Side-chain swaps in a nanobody against HPr

The target was the bacterial phosphocarrier protein HPr.

Target sequence: MLSQEITIVNRLGLHARAAAQLVRMANEYPCDINLDKDGQISNAKSVMEVLMLGATSGTSLKISANGEKEDEALKAIIELFEARFNELE

Starting nanobody (VHH), numbered sequentially along the chain: EVQVVESGGGLVQPGGSLRLSCAASGFSFSDIVLAMAWYRQAPGNQHERVAIIQIFGITDYRDSVKGRFTISRDNAKNTGYLQMNSLKSEDTAVYYCATEAINLGSGYDVSDYWGQGTQVTVSS

The two are predicted to dock like this:
């Protein structure tokens, strides 16, 4: 299992479009992927669980990946967050 | 099939208030309306997002309207609202409602549906 903390940098945080991108990417990997916001754990493969986090810009999350291709999955997800979910702000 | 209809626009004096409504209908059983947003466009300007509200109530506001505008939604009716207080001449624009819906049966595609717009004019 690998984990890494990241801070959300896009203005709207894990809103509808960002959550959809995250879920699509997470579902391409066979490993378990979870987001932890201050002890609230969400399955990154479920759009409703991701949205329920209510994670806004500036929020810190711990992202974990456990299983086959966990290295690739974690890297891809971190890159998506760092790219602001491809949003202009 | 999907329809988004704005109402509540009009002419108001500076300092006045208006409440915009957005009624959205015609979604399939597989569609979930994840967000409702208000955009505006004044002549010569680009569209700008004024406010957005997520399905679970998280909101974001353009800095120039914070404290004056309040967005809300009624999920059971797929209806959104924009309460606009302390209106200024700079708020004069056509206001558009946009809905963001995800279809769970199509690989989590997000589609935008827009209304035709409602004019808000703030003038002495």
């Amino acid at each position: 299992m690998l984990s890494q903390e990241i801070t959300i940098v896009n203005r709207l945080g894990l809103h509808a479009r960002a959550a959809a991108q995250l879920v699509r990417m997470a579902n391409e990997y066979p490993c378990d992927i979870n987001l932890d916001k201050d002890g609230q754990i969400s399955n990154a493969k479920s759009v409703m669980e991701v949205l329920m986090l209510g994670a806004t810009s500036g929020t810190s999350l711990k992202i974990s990946a456990n299983g086959e291709k966990e290295d690739e999955a974690l890297k891809a997800i971190i890159e998506l967050f760092e790219a602001r979910f491809n949003e202009l702000e | 099939e999907v329809q988004v209809v704005e109402s509540g626009g009009g002419l108001v004096q500076p300092g006045g208030s208006l409440r915009l409504s957005c009624a959205a209908s015609g979604f399939s059983f597989s569609d979930i309306v994840l967000a409702m947003a208000w955009y505006r466009q004044a002549p010569g300007n680009q569209h700008e997002r004024v406010a957005i509200i997520q399905i679970f109530g998280i909101t974001d506001y353009r800095d120039s309207v914070k404290g004056r505008f309040t967005i809300s939604r009624d999920n059971a009716k797929n209806t959104g609202y924009l309460q606009m207080n302390s209106l200024k001449s700079e708020d004069t624009a056509v206001y558009y409602c946009a809905t963001e819906a995800i279809n769970l049966g199509s690989g989590y595609d997000v589609s935008d549906y827009w209304g035709q717009g409602t004019q808000v004019t703030v003038s002495s």

Nothing was measured at the bench; every structure and every effect on binding was a model's prediction.

1. The variant with Ile58→Thr and Ser106→Gly had higher predicted affinity than the starting sequence. In the binder's CDR2, Ile58 had rested against target Gly54, whereas the smaller, more polar Thr only grazed target Gly54 and Thr56. Position 106, in CDR3, had no lasting contact with HPr as either Ser or Gly. Nearby, binder Tyr108 gained contact with target Asn27 and binder Asp109 formed a salt bridge with target Arg24, while the bridge from framework Arg49 to target Glu89 was lost. Glycine allows backbone angles that other residues disfavor and may have let CDR3 settle differently, but the effects of the two swaps could not be separated. Both were carried forward into the parent sequence.

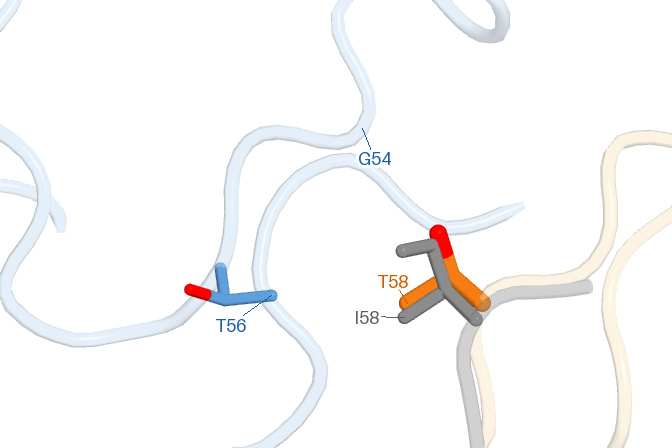
Ile58→Thr beside target Gly54 and Thr56, with the old side chain in gray, the new one in orange and target residues in blue. In every panel, a dashed line is a polar contact in that particular model; the text goes by what most predictions agree on, which may be fewer bonds.

2. What Gln54→Glu did to predicted binding was leave it about as it was. Both side chains at this CDR2 position lay against target His15 and hydrogen-bonded to the backbone of target Ala16. Glu has nearly the shape of Gln and can also accept a hydrogen bond, which probably let it keep the arrangement despite its negative charge. Elsewhere, the backbone of binder Tyr108 lost its hydrogen bond to target Arg24. The swap was not kept.

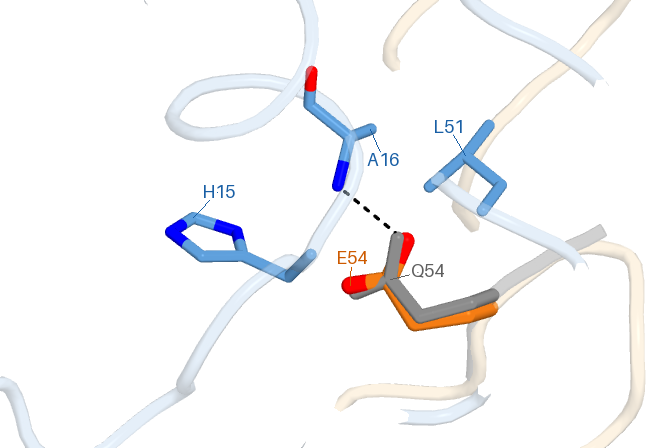
Gln54→Glu, shown with target His15, Ala16 and Leu51.

3. Predicted affinity for the target was reduced after Tyr108→Asp. The CDR3 tyrosine had lain along a target helix, against Val23, Arg24 and Asn27, with its backbone hydrogen-bonded to Arg24. Asp only brushed those residues and target Ala20, and binder Val110 lost its contact with target Arg17. An acid might have looked like a good partner for Arg24, but this stretch of helix appeared to need the broad surface of a ring more than an added charge. The parent sequence kept Tyr108.

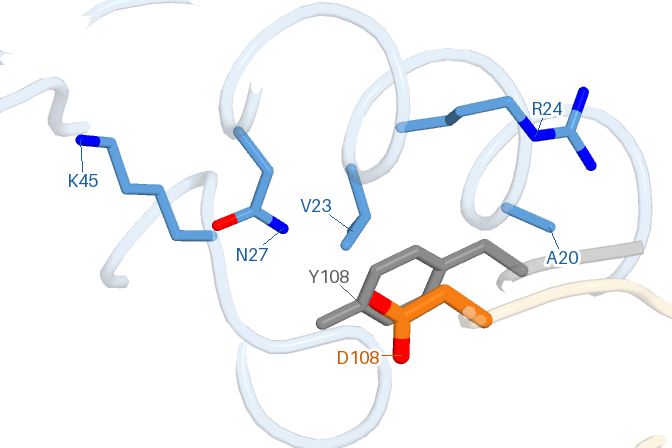
Tyr108→Asp, shown with target Ala20, Val23, Arg24, Asn27 and Lys45.

4. Applied to the parent sequence, Ile32→Val strongly favored binding in the model. Ile32, in CDR1, had made only glancing contact with target Met48. Val, although one carbon smaller, sat properly against that methionine. Both residues are hydrophobic and branched at the beta carbon, so the likely difference was fit, with the shorter side chain letting the loop seat better against Met48. No other contact changed, and this variant became the parent sequence.

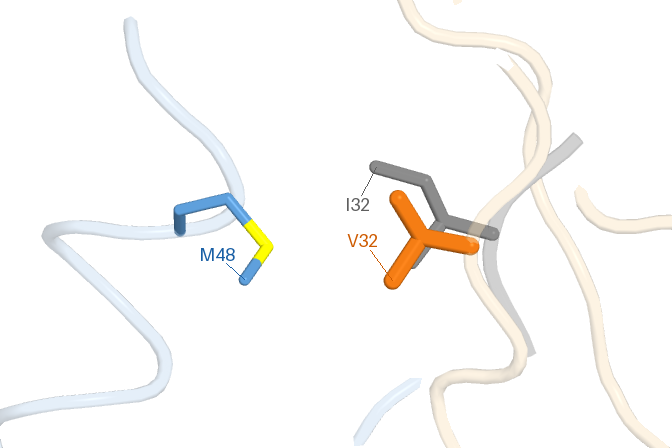
Ile32→Val beside target Met48.

5. For this binder, now carrying Val32, Gln54→Glu was predicted to hinder binding. As before, Glu kept the contact with target His15 and the hydrogen bond to the backbone of target Ala16. Burying a carboxylate without a firm countercharge can be costly, but the contacts did not explain why the same swap was neutral in variant 2 and unfavorable here. It helped in neither background, and Gln54 stayed.

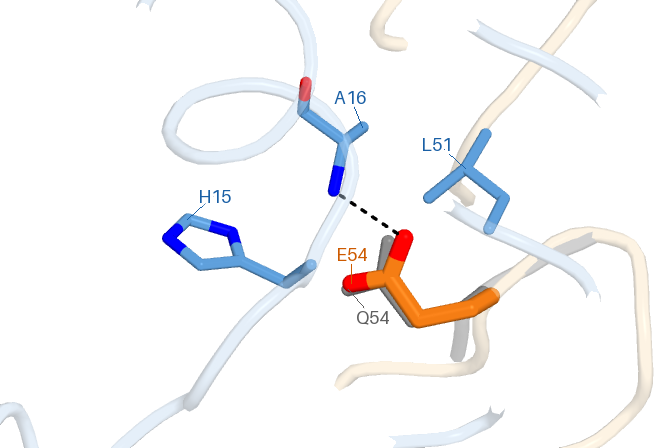
Gln54→Glu near target His15, Ala16 and Leu51.

6. A computed pass on Val32→Gly suggested that it hurt binding badly. With no side chain at position 32, the contact with target Met48 disappeared. In CDR3, binder Tyr108 also came away from target Arg24 and Asn27. Gly probably left a gap beside the methionine and made CDR1 more flexible, so the gain from Ile to Val did not mean that smaller was always better. The parent sequence was unchanged.

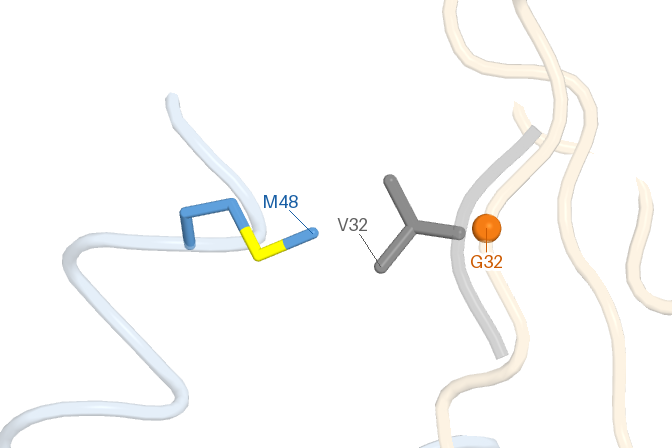
Val32→Gly beside target Met48.

7. With Val32→Trp on the binder, predicted affinity fell far below that of the parent sequence. Trp still lay against target Met48, but binder Tyr108 lost its contact with target Asn27. Reaching the methionine was evidently not enough, and the bulky indole may have disturbed how the binder sat on HPr. Taken with Ile and Gly, this pointed to a narrow size preference at position 32, and Val was retained.

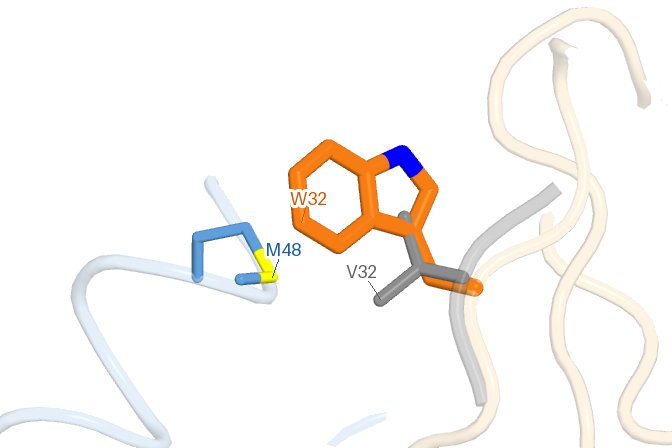
Val32→Trp beside target Met48.

8. Thr58→Leu left modelled binding about where it was. Thr had only skimmed target Gly54 and Thr56, and the longer Leu made fuller contact with both. That extra contact brought no clear benefit, perhaps because a glycine and a polar threonine in a loop offer little hydrophobic surface to bury. The parent sequence kept Thr58.

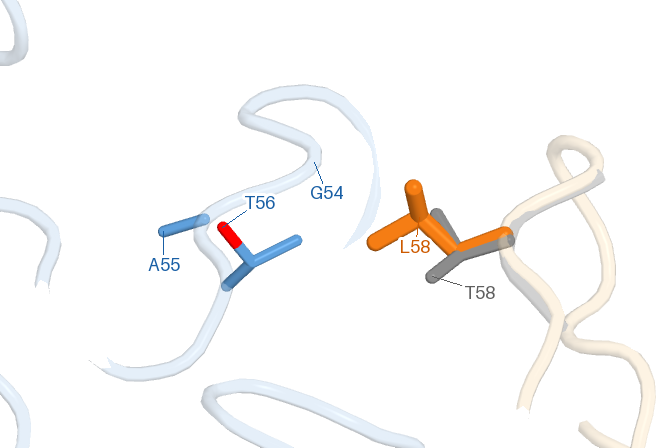
Thr58→Leu, shown with target Gly54, Ala55 and Thr56.

9. After Leu34→Phe, computed affinity for the target was lower. Both residues at this CDR1 position contacted target Ala16 and Leu51, but the surroundings shifted. Binder Val32 and Phe56 both lost target Met48, and the hydrogen bond from binder Gln54 moved from the backbone of target Ala16 to that of target Leu12. New contacts of binder Asp60 with target Arg11 and binder Glu100 with target Ala16 did not make up the difference. The larger, more rigid ring seemed to hold its own place at its neighbors' expense. The swap was dropped.

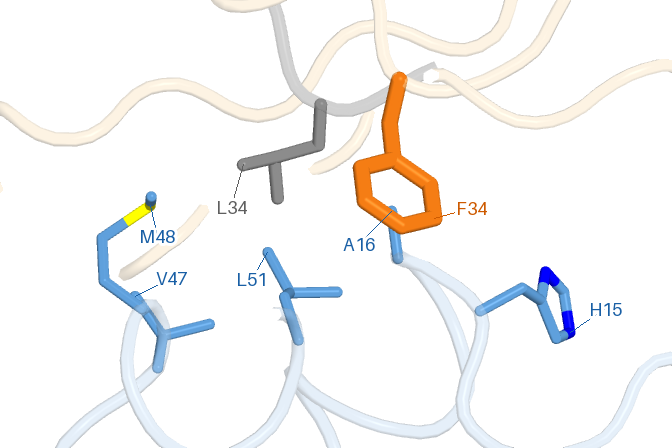
Leu34→Phe, shown with target His15, Ala16, Val47, Met48 and Leu51.

10. Made on the parent sequence, Ala35→Ile strongly disfavored predicted binding. Ala35, in CDR1, had been only marginally in contact with target Ala16. The variant could not be placed reliably on HPr, so there were no new contacts to interpret. One possibility was that a large branched side chain had no room here, either within the nanobody or against the target. Ala35 stayed.

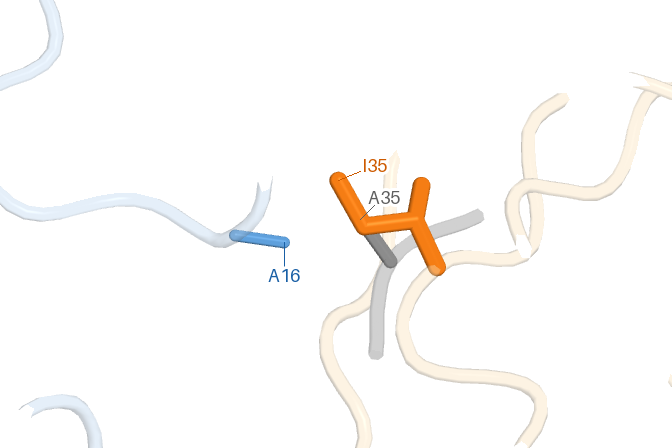
Ala35→Ile beside target Ala16.

11. For this binder, Asp60→Trp hindered binding in the prediction. Asp60, in CDR2, had formed a salt bridge with target Arg11 and lain against target Leu12. Trp kept only the leucine contact. Target Arg11 also lost its hydrogen bond to the backbone of binder Tyr61 and its salt bridge with binder Asp63. The small acid appeared to hold the arginine in a wider polar network, which a large neutral ring could not do. The parent sequence kept Asp60.

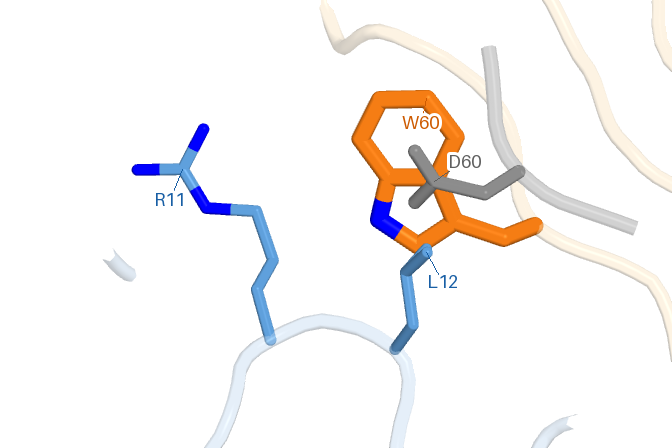
Asp60→Trp, shown with target Arg11 and Leu12.

12. In the model, Phe56→Tyr came out as hurting binding. Either ring at this CDR2 position sat against target Met48, Leu51 and Met52, so the contacts alone did not account for the drop. Those helix residues form a nonpolar patch, and the added hydroxyl may have been partly stripped of water without gaining a hydrogen-bond partner. The swap was not carried forward.

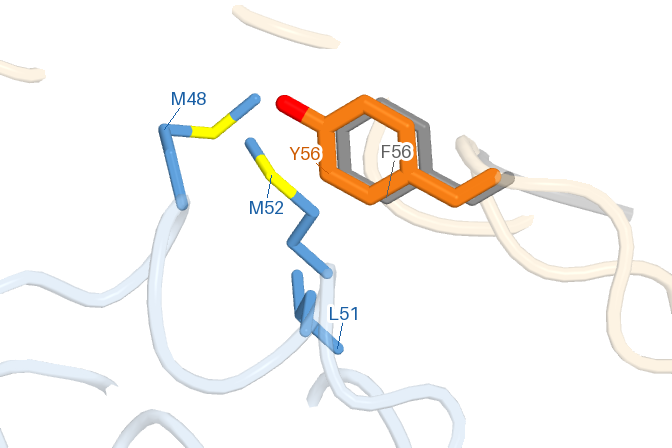
Phe56→Tyr, shown with target Met48, Leu51 and Met52.

13. The variant with Thr58→Asn and Ile102→Leu had much lower predicted affinity than the parent sequence. Asn58 kept a faint contact with target Gly54 and no longer reached target Thr56. In CDR3, Ile102 had only grazed target Val47 in the parent sequence, and Leu made closer contact with it. These small changes did not explain so large a loss. Both swaps removed beta branching, which could have altered the shape of their loops, but neither could be blamed individually. Neither was kept.

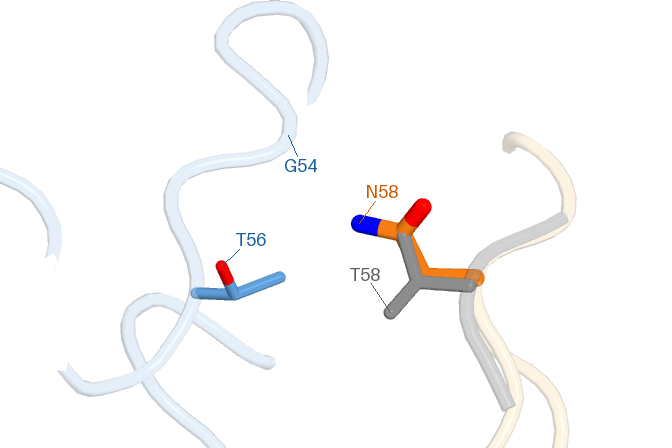
Thr58→Asn, shown with target Gly54 and Thr56.

14. The predicted effect of Phe29→Ser was to strengthen binding. Neither Phe nor Ser at this CDR1 position had a persistent contact with HPr, and no contact changed elsewhere, so the interface offered no direct explanation. Replacing a bulky ring with a small polar group may have acted through the conformation of the loop that carries binder Val32 and Leu34. This variant became the parent sequence.

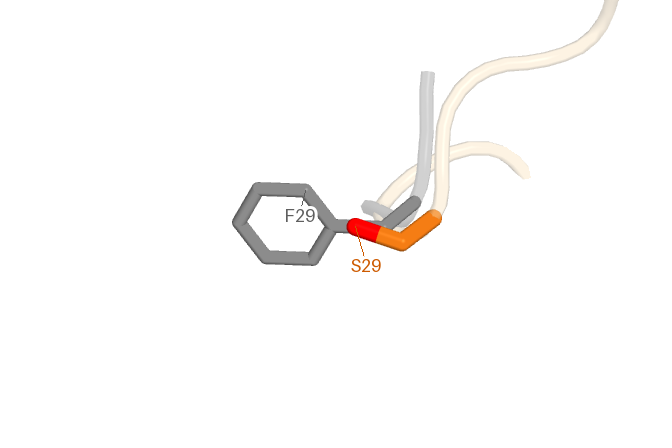
Phe29→Ser, with no target residue near enough to be drawn.

15. Expected affinity for the target was greatly reduced after Gln54→Trp. Gln had lain against target His15 and hydrogen-bonded to the backbone of target Ala16, while Trp found no stable contact. Binder Asp60 lost target Arg11 and Leu12, and the backbone of binder Tyr61 lost its hydrogen bond to Arg11. In CDR3, Ile102 gained contact with target Val47, and the backbones of binder Gly107 and Tyr108 hydrogen-bonded to target Arg24. The pattern suggested that the indole could not fit the glutamine's site and tipped this part of CDR2 away from HPr. The parent sequence kept Gln54.

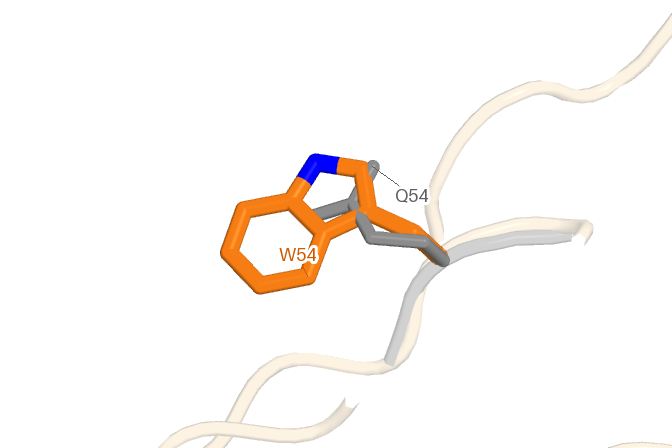
Gln54→Trp, with the old binder laid onto the new pose and no target residue near enough to be drawn.

16. Applied together to the parent sequence, Phe56→Leu and Asp60→Gln strongly disfavored modelled binding. Leu56 still met target Met48, Leu51 and Met52, though with a smaller side chain. The neutral Gln60 lost the salt bridge and side-chain contact with target Arg11 and only brushed target Leu12, and the backbone hydrogen bond from binder Tyr61 to Arg11 went too. The hydrophobic contacts also rearranged: binder Val32 lost target Met48 as binder Ile55 gained it, and binder Leu34 moved from target Leu51 to Val47. The disruption around Arg11 echoed variant 11, but each swap's share of the loss was unknown. Both were dropped.

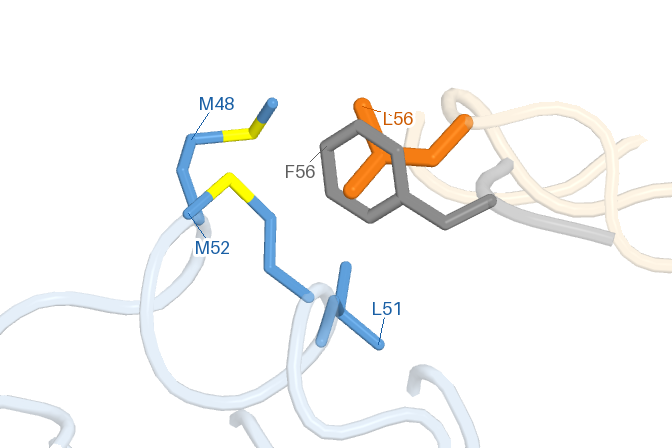
Phe56→Leu, shown with target Met48, Leu51 and Met52.

The best design overall was variant 14, which carried Phe29→Ser, Ile32→Val, Ile58→Thr and Ser106→Gly. Its predicted binding was far better than that of the starting sequence, and its interface was modelled with confidence.

Final sequence: EVQVVESGGGLVQPGGSLRLSCAASGFSSSDVVLAMAWYRQAPGNQHERVAIIQIFGTTDYRDSVKGRFTISRDNAKNTGYLQMNSLKSEDTAVYYCATEAINLGGGYDVSDYWGQGTQVTVSS

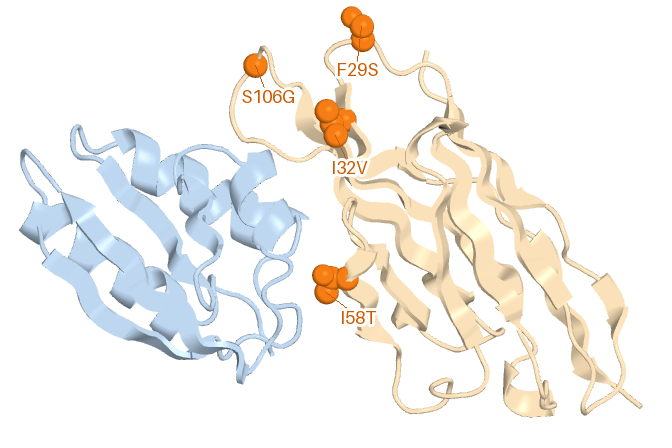
The whole final complex, with HPr in pale blue, the binder in pale orange and the side chains that differ from the start as orange spheres.

The predictions favored a binder that covered the hydrophobic patch of HPr with closely sized nonpolar side chains. Binder Val32 met target Met48, Leu34 met target Ala16 and Leu51, Ile55 met target Leu51, and Phe56 spanned target Met48, Leu51 and Met52. Beside this patch, the predictions preferred the neutral amide of binder Gln54 against target His15 and the Ala16 backbone. They also preferred the ring of binder Tyr108 along target Val23, Arg24 and Asn27.

Around these contacts, the favored design paired the target's arginines with acids: binder Asp60 and Asp63 with Arg11, binder Glu100 and Asp112 with Arg17, and binder Asp109 with Arg24. Of these acids only Asp60 was varied, so the case for the others rested on the modelled structure. Binder position 58 accepted Thr or Leu about equally, and Ser was favored over Phe at position 29 without any steady contact with the target.

On the binder, the predictions argued against added bulk at positions 32, 34, 35 and 54, and against removing the side chain at 32. They also disfavored a hydroxyl on the ring at 56, Asp in place of the ring at 108 and loss of the acid at 60, and they gave no support for a negative charge at 54.